# Designing a minibinder for a bacterial iron-binding CDGSH-type zinc finger domain-containing protein

Target sequence: MTDPVVAKKGAYPIELEPGEYWWCTCGLAKSQPFCDGSHQGTGLEPQAFTITEKQTVGLCGCKRSAAKPFCDGTHKTIG

Starting binder sequence: SPMSKKELKKEIEKLRIHAIALKDIVEDDDPEESEDERKEKARLIRKMIRELKNKRDELAKIAKEVGGDKEMEKILDEVEELIKEAAQ

Computed backbone of the complex, before any changes:
Amino acid sequence: MTDPVVAKKGAYPIELEPGEYWWCTCGLAKSQPFCDGSHQGTGLEPQAFTITEKQTVGLCGCKRSAAKPFCDGTHKTIG
Amino acid sequence: SPMSKKELKKEIEKLRIHAIALKDIVEDDDPEESEDERKEKARLIRKMIRELKNKRDELAKIAKEVGGDKEMEKILDEVEELIKEAAQ
């Protein structure tokens, strides 16, 4: 199993309509912060989450948040 | 129907996470951002500020109604401060 790649040391701000989304856990997707299939062969799987009302969120770019898929500031402590 | 104290605490904790994310987004200094990217980011920040203010106020009202504890009040105050800092 490959360790997640840091896609961005920060959050991806994004406005989301209600629905289901698949957050990229591996860091390799070209469609950050969302899955595009690049996880295949890494041993990692995208993380599903649900938005129930239109809202603007910050999605984790470093892939190490303790509150995945949302940014919690963890990117500030990684090297 | 009234939200339980347990459910309320979960919602307040989620609100805190989103407020932390807002602060990180505001503090992100990427010199490679295009003008269009900067404008979109600013638009999203304004939306997050408005949404978090509204949600914070909603949860604060519920906390008064169900008798939320001092920890909930502390987190709600922390959220308010994070939003104010982001709006500066």

All structures and binding effects described here were model predictions, and experiments might show otherwise.

## Round 1: D28E + L52Y

For binding to the target, D28E + L52Y was predicted to be beneficial. In a binder loop, Glu28 kept the salt bridge that aspartate had made with target Lys8. On helix 2, Leu52 had lacked a steady contact, whereas Tyr52 hydrogen-bonded to the backbone of target Thr56. That bond plausibly helped, although neither mutation was tested alone. This variant became the parent sequence.

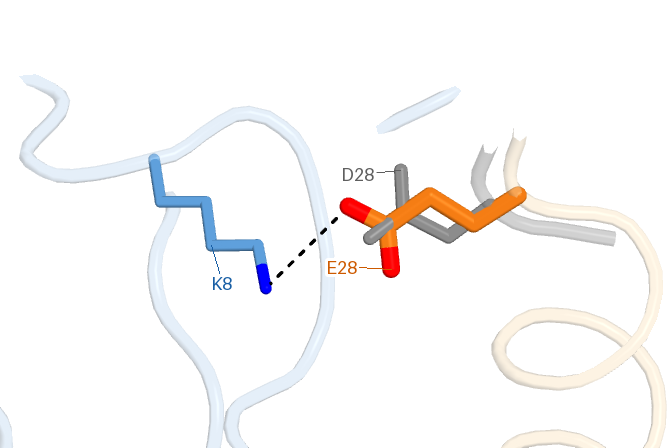
D28E beside target Lys8, with the old side chain gray, the new one orange and target residues blue. Each close-up shows one of several predicted models, with close polar atoms joined by dashes; the text counts only contacts that most of the models share.

## Round 2: R50K + E73L

In the R50K + E73L variant, the modelled interaction with the target was preserved. Neither position, on binder helices 2 and 3 respectively, engaged the target before or after mutation. The parent sequence was kept.

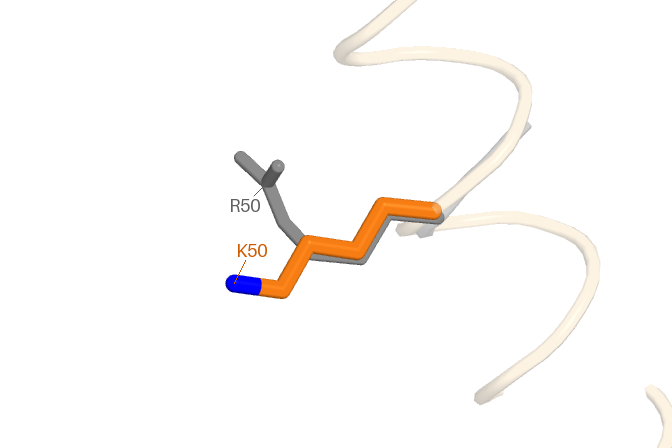
R50K, with no target residue close enough to draw.

## Round 3: D69S + E85L

The D69S + E85L variant's predicted binding paralleled that of the parent sequence, which was retained. Loop position 69 and helix 3 position 85 made no lasting target contact. Binder Lys23 came near the like-charged target Lys76, at no apparent cost.

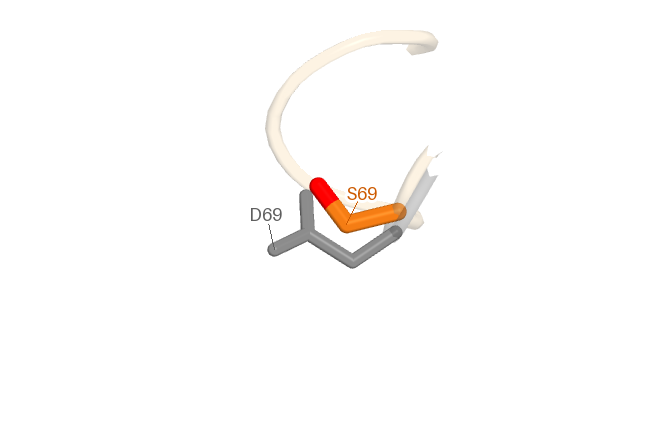
D69S, with no target residue within drawing range.

## Round 4: K14L + E35K + K47L

For K14L + E35K + K47L, computed binding was higher. On helix 1, Leu14 reached target Phe70, which lysine had not engaged. On helix 2, Leu47 gave up lysine's salt bridge to target Glu15 but still lay against that residue, while position 35 remained out of contact. Pairing leucine with an aromatic ring may have supplied useful hydrophobic surface. All three mutations entered the parent sequence.

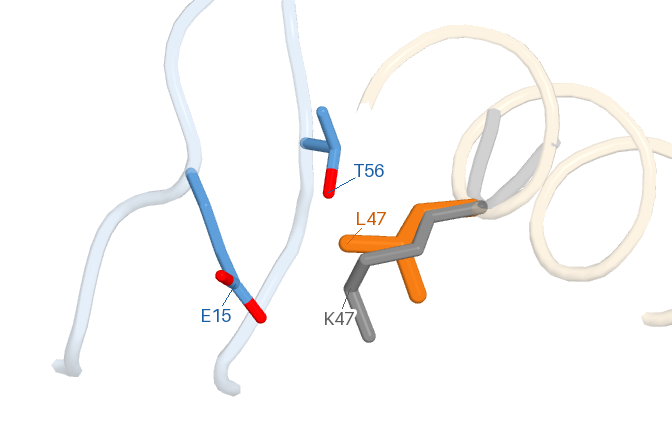
K47L near target Glu15 and Thr56.

## Round 5: A21K + I25T + L47F

A21K + I25T + L47F was predicted to be severely detrimental and was discarded. In the parent sequence, binder Ala21 had touched target Cys71, Ile25 had covered target Ala11 and Pro13, and Leu47 had met target Glu15. The variant could not be placed reliably, so its contacts were unknown. A long, charged lysine may have fitted poorly where alanine sat.

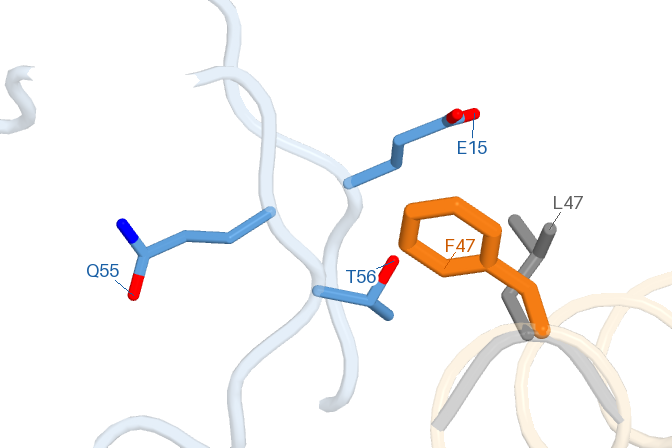
L47F overlaid on the parent's pose, near target Glu15, Gln55 and Thr56.

## Round 6: I25K + E51H + Y52Q

In the I25K + E51H + Y52Q variant, the predicted interaction was greatly weakened, and the parent sequence stood. Again no dependable binding arrangement emerged. The mutations replaced binder Ile25, a nonpolar partner for target Ala11 and Pro13, along with Glu51 and Tyr52, which had hydrogen-bonded to target Thr56. Any of these losses could have mattered.

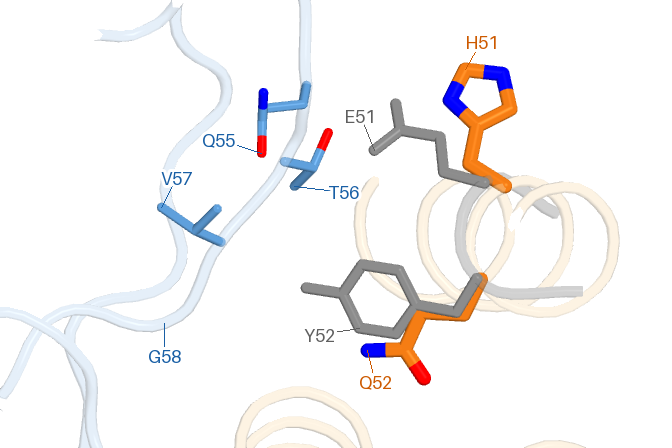
E51H + Y52Q overlaid on the parent's pose, beside target Gln55, Thr56, Val57 and Gly58.

## Round 7: I17A + L47I + M48Y

The I17A + L47I + M48Y variant fell far short of the parent sequence in modelled binding and was dropped. Shortening Ile17 on helix 1 kept contact with target Asp72 but lost Ala67. Ile47 only grazed target Glu15 and Thr56, while Tyr48 added target Val57 to methionine's Thr56 contact. Binder Glu27 also lost its salt bridge to target Lys76. Looser packing at 17 and 47 may have outweighed tyrosine's reach.

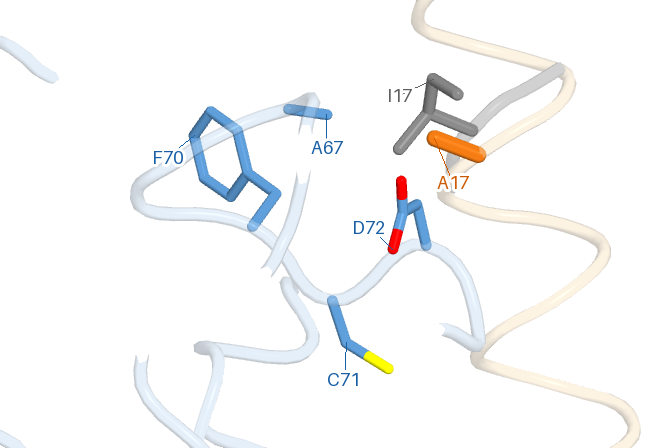
I17A facing target Ala67, Phe70, Cys71 and Asp72.

## Round 8: E28K + Y52L

For E28K + Y52L, predicted binding was lower, so the parent sequence was unchanged. The charge reversal at 28 exchanged a salt bridge with target Lys8 for a hydrogen bond to the backbone of target Lys9. Leu52, lacking a hydroxyl, could not keep the bond to target Thr56. That loss, or positive charge near target lysines, may have been responsible.

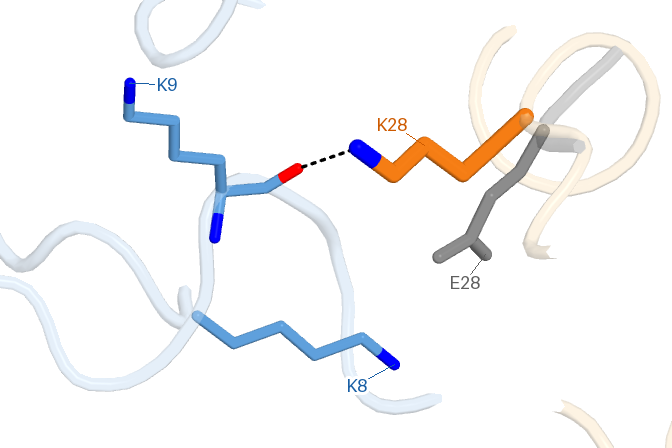
E28K near target Lys8 and Lys9.

## Round 9: E27W + K39R

For binding to the target, E27W + K39R was computed to be beneficial. Trp27, on helix 1, surrendered glutamate's salt bridge to target Lys76 and found no steady partner, and position 39 on helix 2 stayed out of contact. Meanwhile, binder Glu28 left target Lys8 to rest against and hydrogen-bond with target His75. The benefit may have been indirect, since the mutated residues' own contacts did not explain it. This variant became the parent sequence.

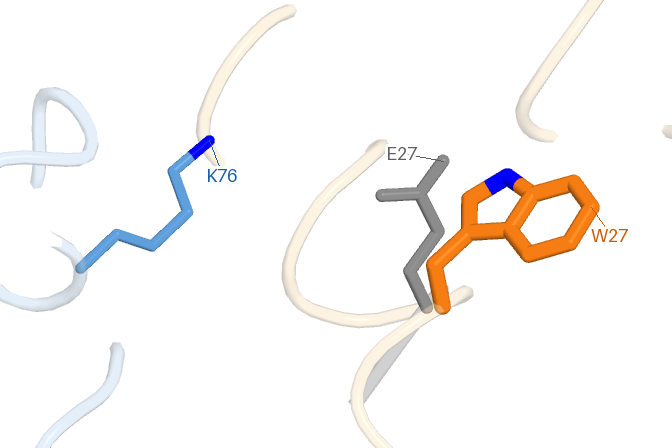
E27W near target Lys76.

## Round 10: I17W + Y52V

In the I17W + Y52V variant, the modelled interaction was sharply weakened, and neither mutation was kept. Trp17 touched target Ala67 and Asp72, as isoleucine had, but Val52 lost the hydrogen bond to target Thr56. Binder Glu28 returned from target His75 to Lys8. The missing hydroxyl echoed round 8, though tryptophan's bulk may also have disturbed the fit.

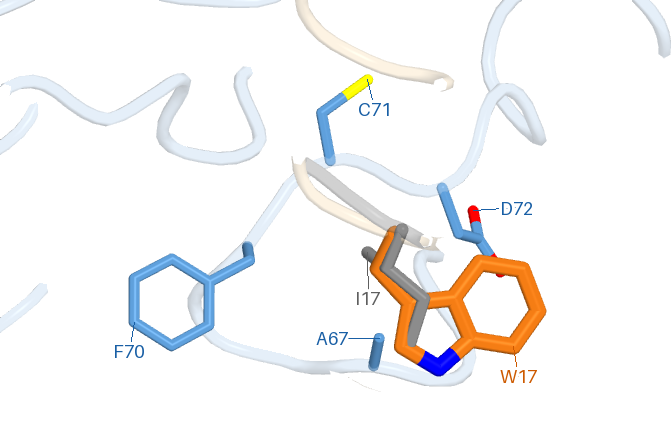
I17W facing target Ala67, Phe70, Cys71 and Asp72.

## Round 11: I20M + L44Y

The I20M + L44Y variant was predicted to underperform the parent sequence badly and was set aside. It yielded no trustworthy docked structure. Binder Ile20 had merely brushed target Asp72 and Gly73, whereas Leu44 had nestled among target Pro13, Ile14, Glu15 and Thr56. Crowding by the larger tyrosine therefore seemed the likelier cause.

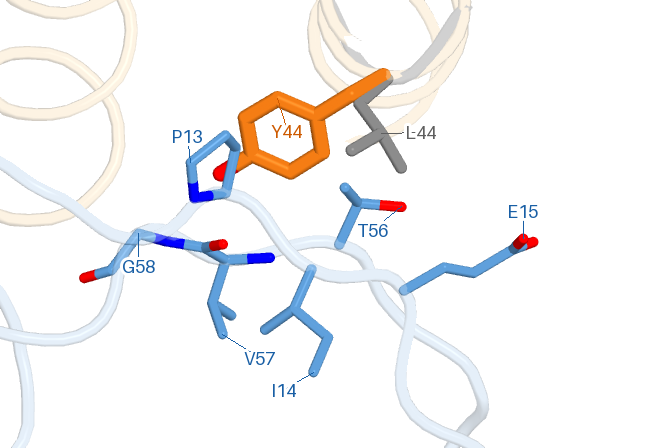
L44Y overlaid on the parent's pose, near target Pro13, Ile14, Glu15, Thr56, Val57 and Gly58.

## Round 12: D24L + R43I + L47M

For D24L + R43I + L47M, expected binding was lower, and the parent sequence remained. Leu24 still touched target His75 and Lys76 but lost aspartate's salt bridge to Lys76, which binder Glu28 took up. Ile43 lost arginine's salt bridge to target Glu15, and Met47 kept Glu15 but not Thr56. Removing complementary charges probably contributed.

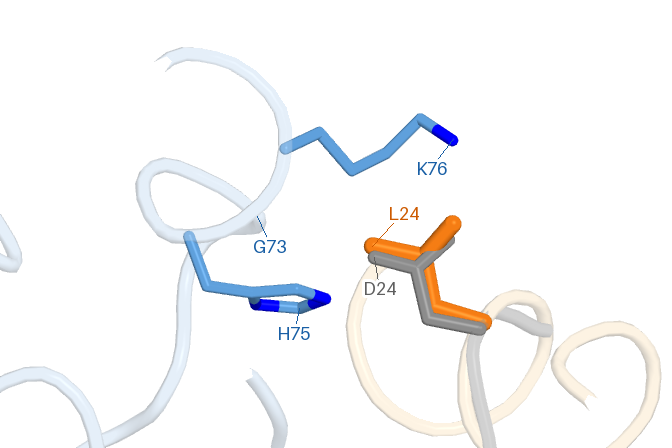
D24L beside target Gly73, His75 and Lys76.

## Round 13: E11R + R50K + K70P

E11R + R50K + K70P was predicted to be neutral and was not adopted. These positions, one on each binder helix, had no stable target contacts in either form, which probably explained the tolerance.

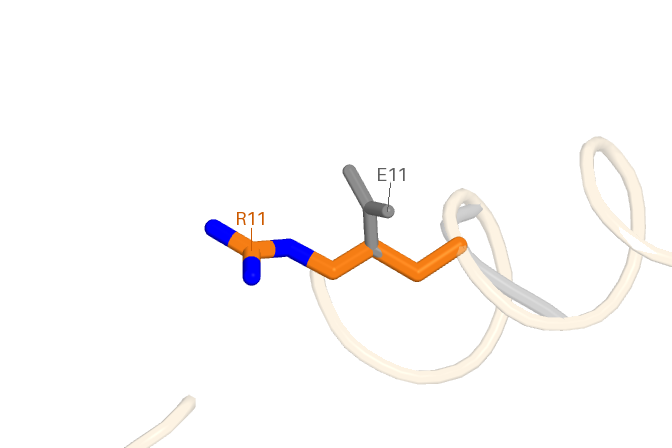
E11R, with no target residue near enough to show.

## Round 14: L14E + D24E + E51Q

In the L14E + D24E + E51Q variant, the computed interaction was much weakened, leaving the parent sequence in place. Glu14 lost leucine's contact with target Phe70. Gln51 still touched target Gln55 and bonded to the Thr56 backbone, but lost glutamate's other interactions with Thr56. Glu24 kept the salt bridge to target Lys76 and additionally reached Cys71 and Gly73, while binder Glu28 left target His75. The extra reach apparently did not offset the losses.

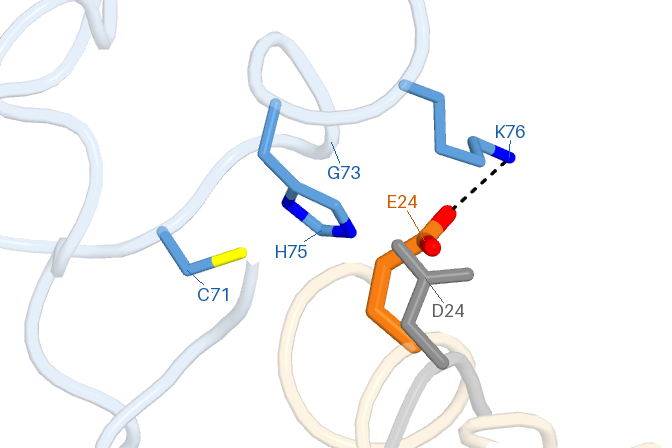
D24E beside target Cys71, Gly73, His75 and Lys76.

## Round 15: E28D + L47K + L59N

The E28D + L47K + L59N variant trailed the parent sequence in predicted binding and was not carried forward. The shorter Asp28 still hydrogen-bonded to target His75 but no longer lay against it. Lys47 restored the salt bridge to target Glu15 while losing Thr56, and binder Glu51 sat near the like-charged Glu15. Position 59 on helix 2 touched no target residue steadily. As in round 4, leucine appeared preferable at 47.

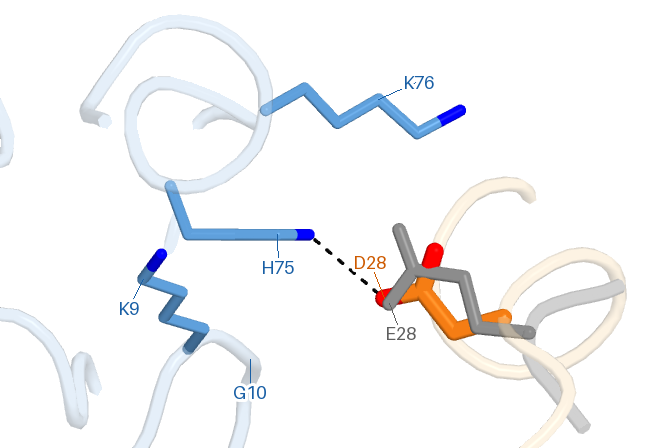
E28D near target Lys9, Gly10, His75 and Lys76.

## Round 16: H18W + E51H

For H18W + E51H, modelled binding was far lower, and the parent sequence was kept. On helix 1, Trp18 retained histidine's contacts with target Val57 and Phe70 and added Gln55. His51, however, lost glutamate's hold on target Gln55 and Thr56, and binder Leu47 also disengaged. Helix 2 had perhaps lost an anchor.

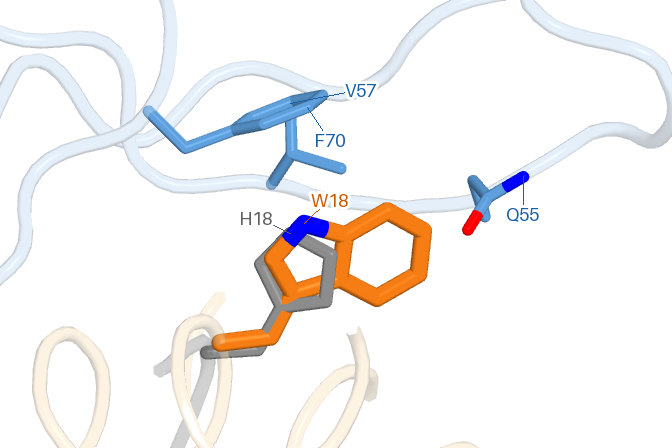
H18W against target Gln55, Val57 and Phe70.

## Round 17: I17M + H18L

I17M + H18L was predicted to be strongly detrimental and was discarded. Met17 kept target Ala67 but lost Asp72, while Leu18 touched target Val57 and Phe70, as histidine had. Binder Glu28 moved from target His75 to Lys8, and binder Glu51 approached the like-charged target Glu15. These modest changes did not fully explain so large a drop.

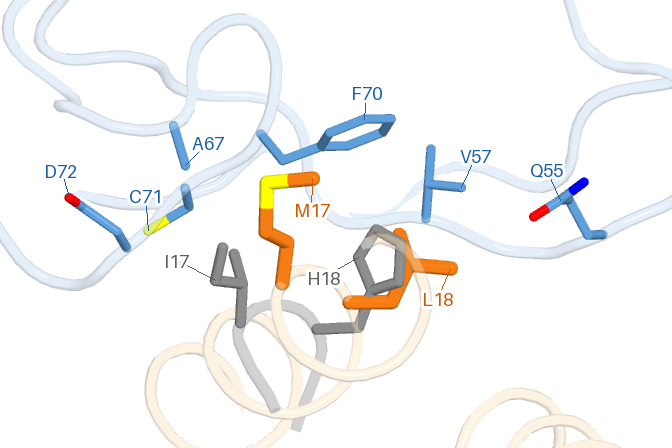
I17M + H18L near target Gln55, Val57, Ala67, Phe70, Cys71 and Asp72.

## The resulting design

The best design came from round 9 and carried K14L + E27W + D28E + E35K + K39R + K47L + L52Y. Its interface was modelled with confidence, and its predicted binding far exceeded that of the starting binder.

Final binder sequence: SPMSKKELKKEIELLRIHAIALKDIVWEDDPEESKDERREKARLIRLMIREYKNKRDELAKIAKEVGGDKEMEKILDEVEELIKEAAQ

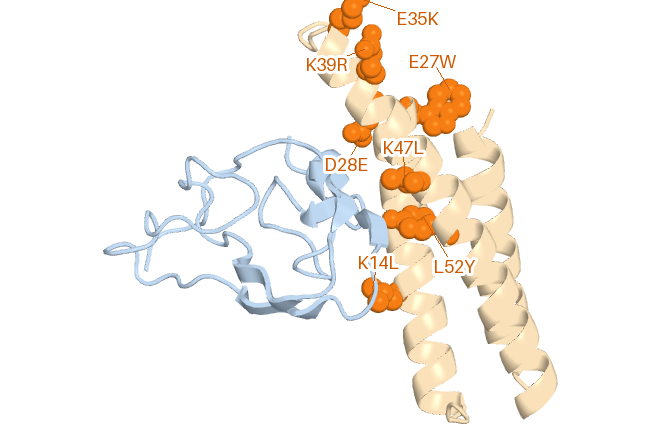
The final complex, with the target pale blue, the binder pale orange and side chains differing from the start as orange spheres.

## What the predictions favored

Mutations were always combined, so preferences at single positions were inferences. On binder helix 1, the predictions favored Leu14 and His18 against target Phe70, Ile17 against Ala67 and Asp72, a small Ala21 at Cys71, and nonpolar Ile25 over Ala11 and Pro13. Acidic Asp24 and loop Glu28 suited target Lys76 and His75, respectively.

On helix 2, they favored Arg43 opposite target Glu15, with aliphatic Leu44, Leu47 and Met48 against target Thr56 and its surroundings. Glu51 and Tyr52 supplied hydrogen bonds to the Thr56 backbone, and every variant that replaced either fared worse.

The predictions argued against bulky aromatics at binder positions 17, 18, 44, 47 and 48, polar or charged replacements at 14, 21 and 25, and removal of the charges at 24 and 43. Rounds that changed only positions without target contacts made little predicted difference.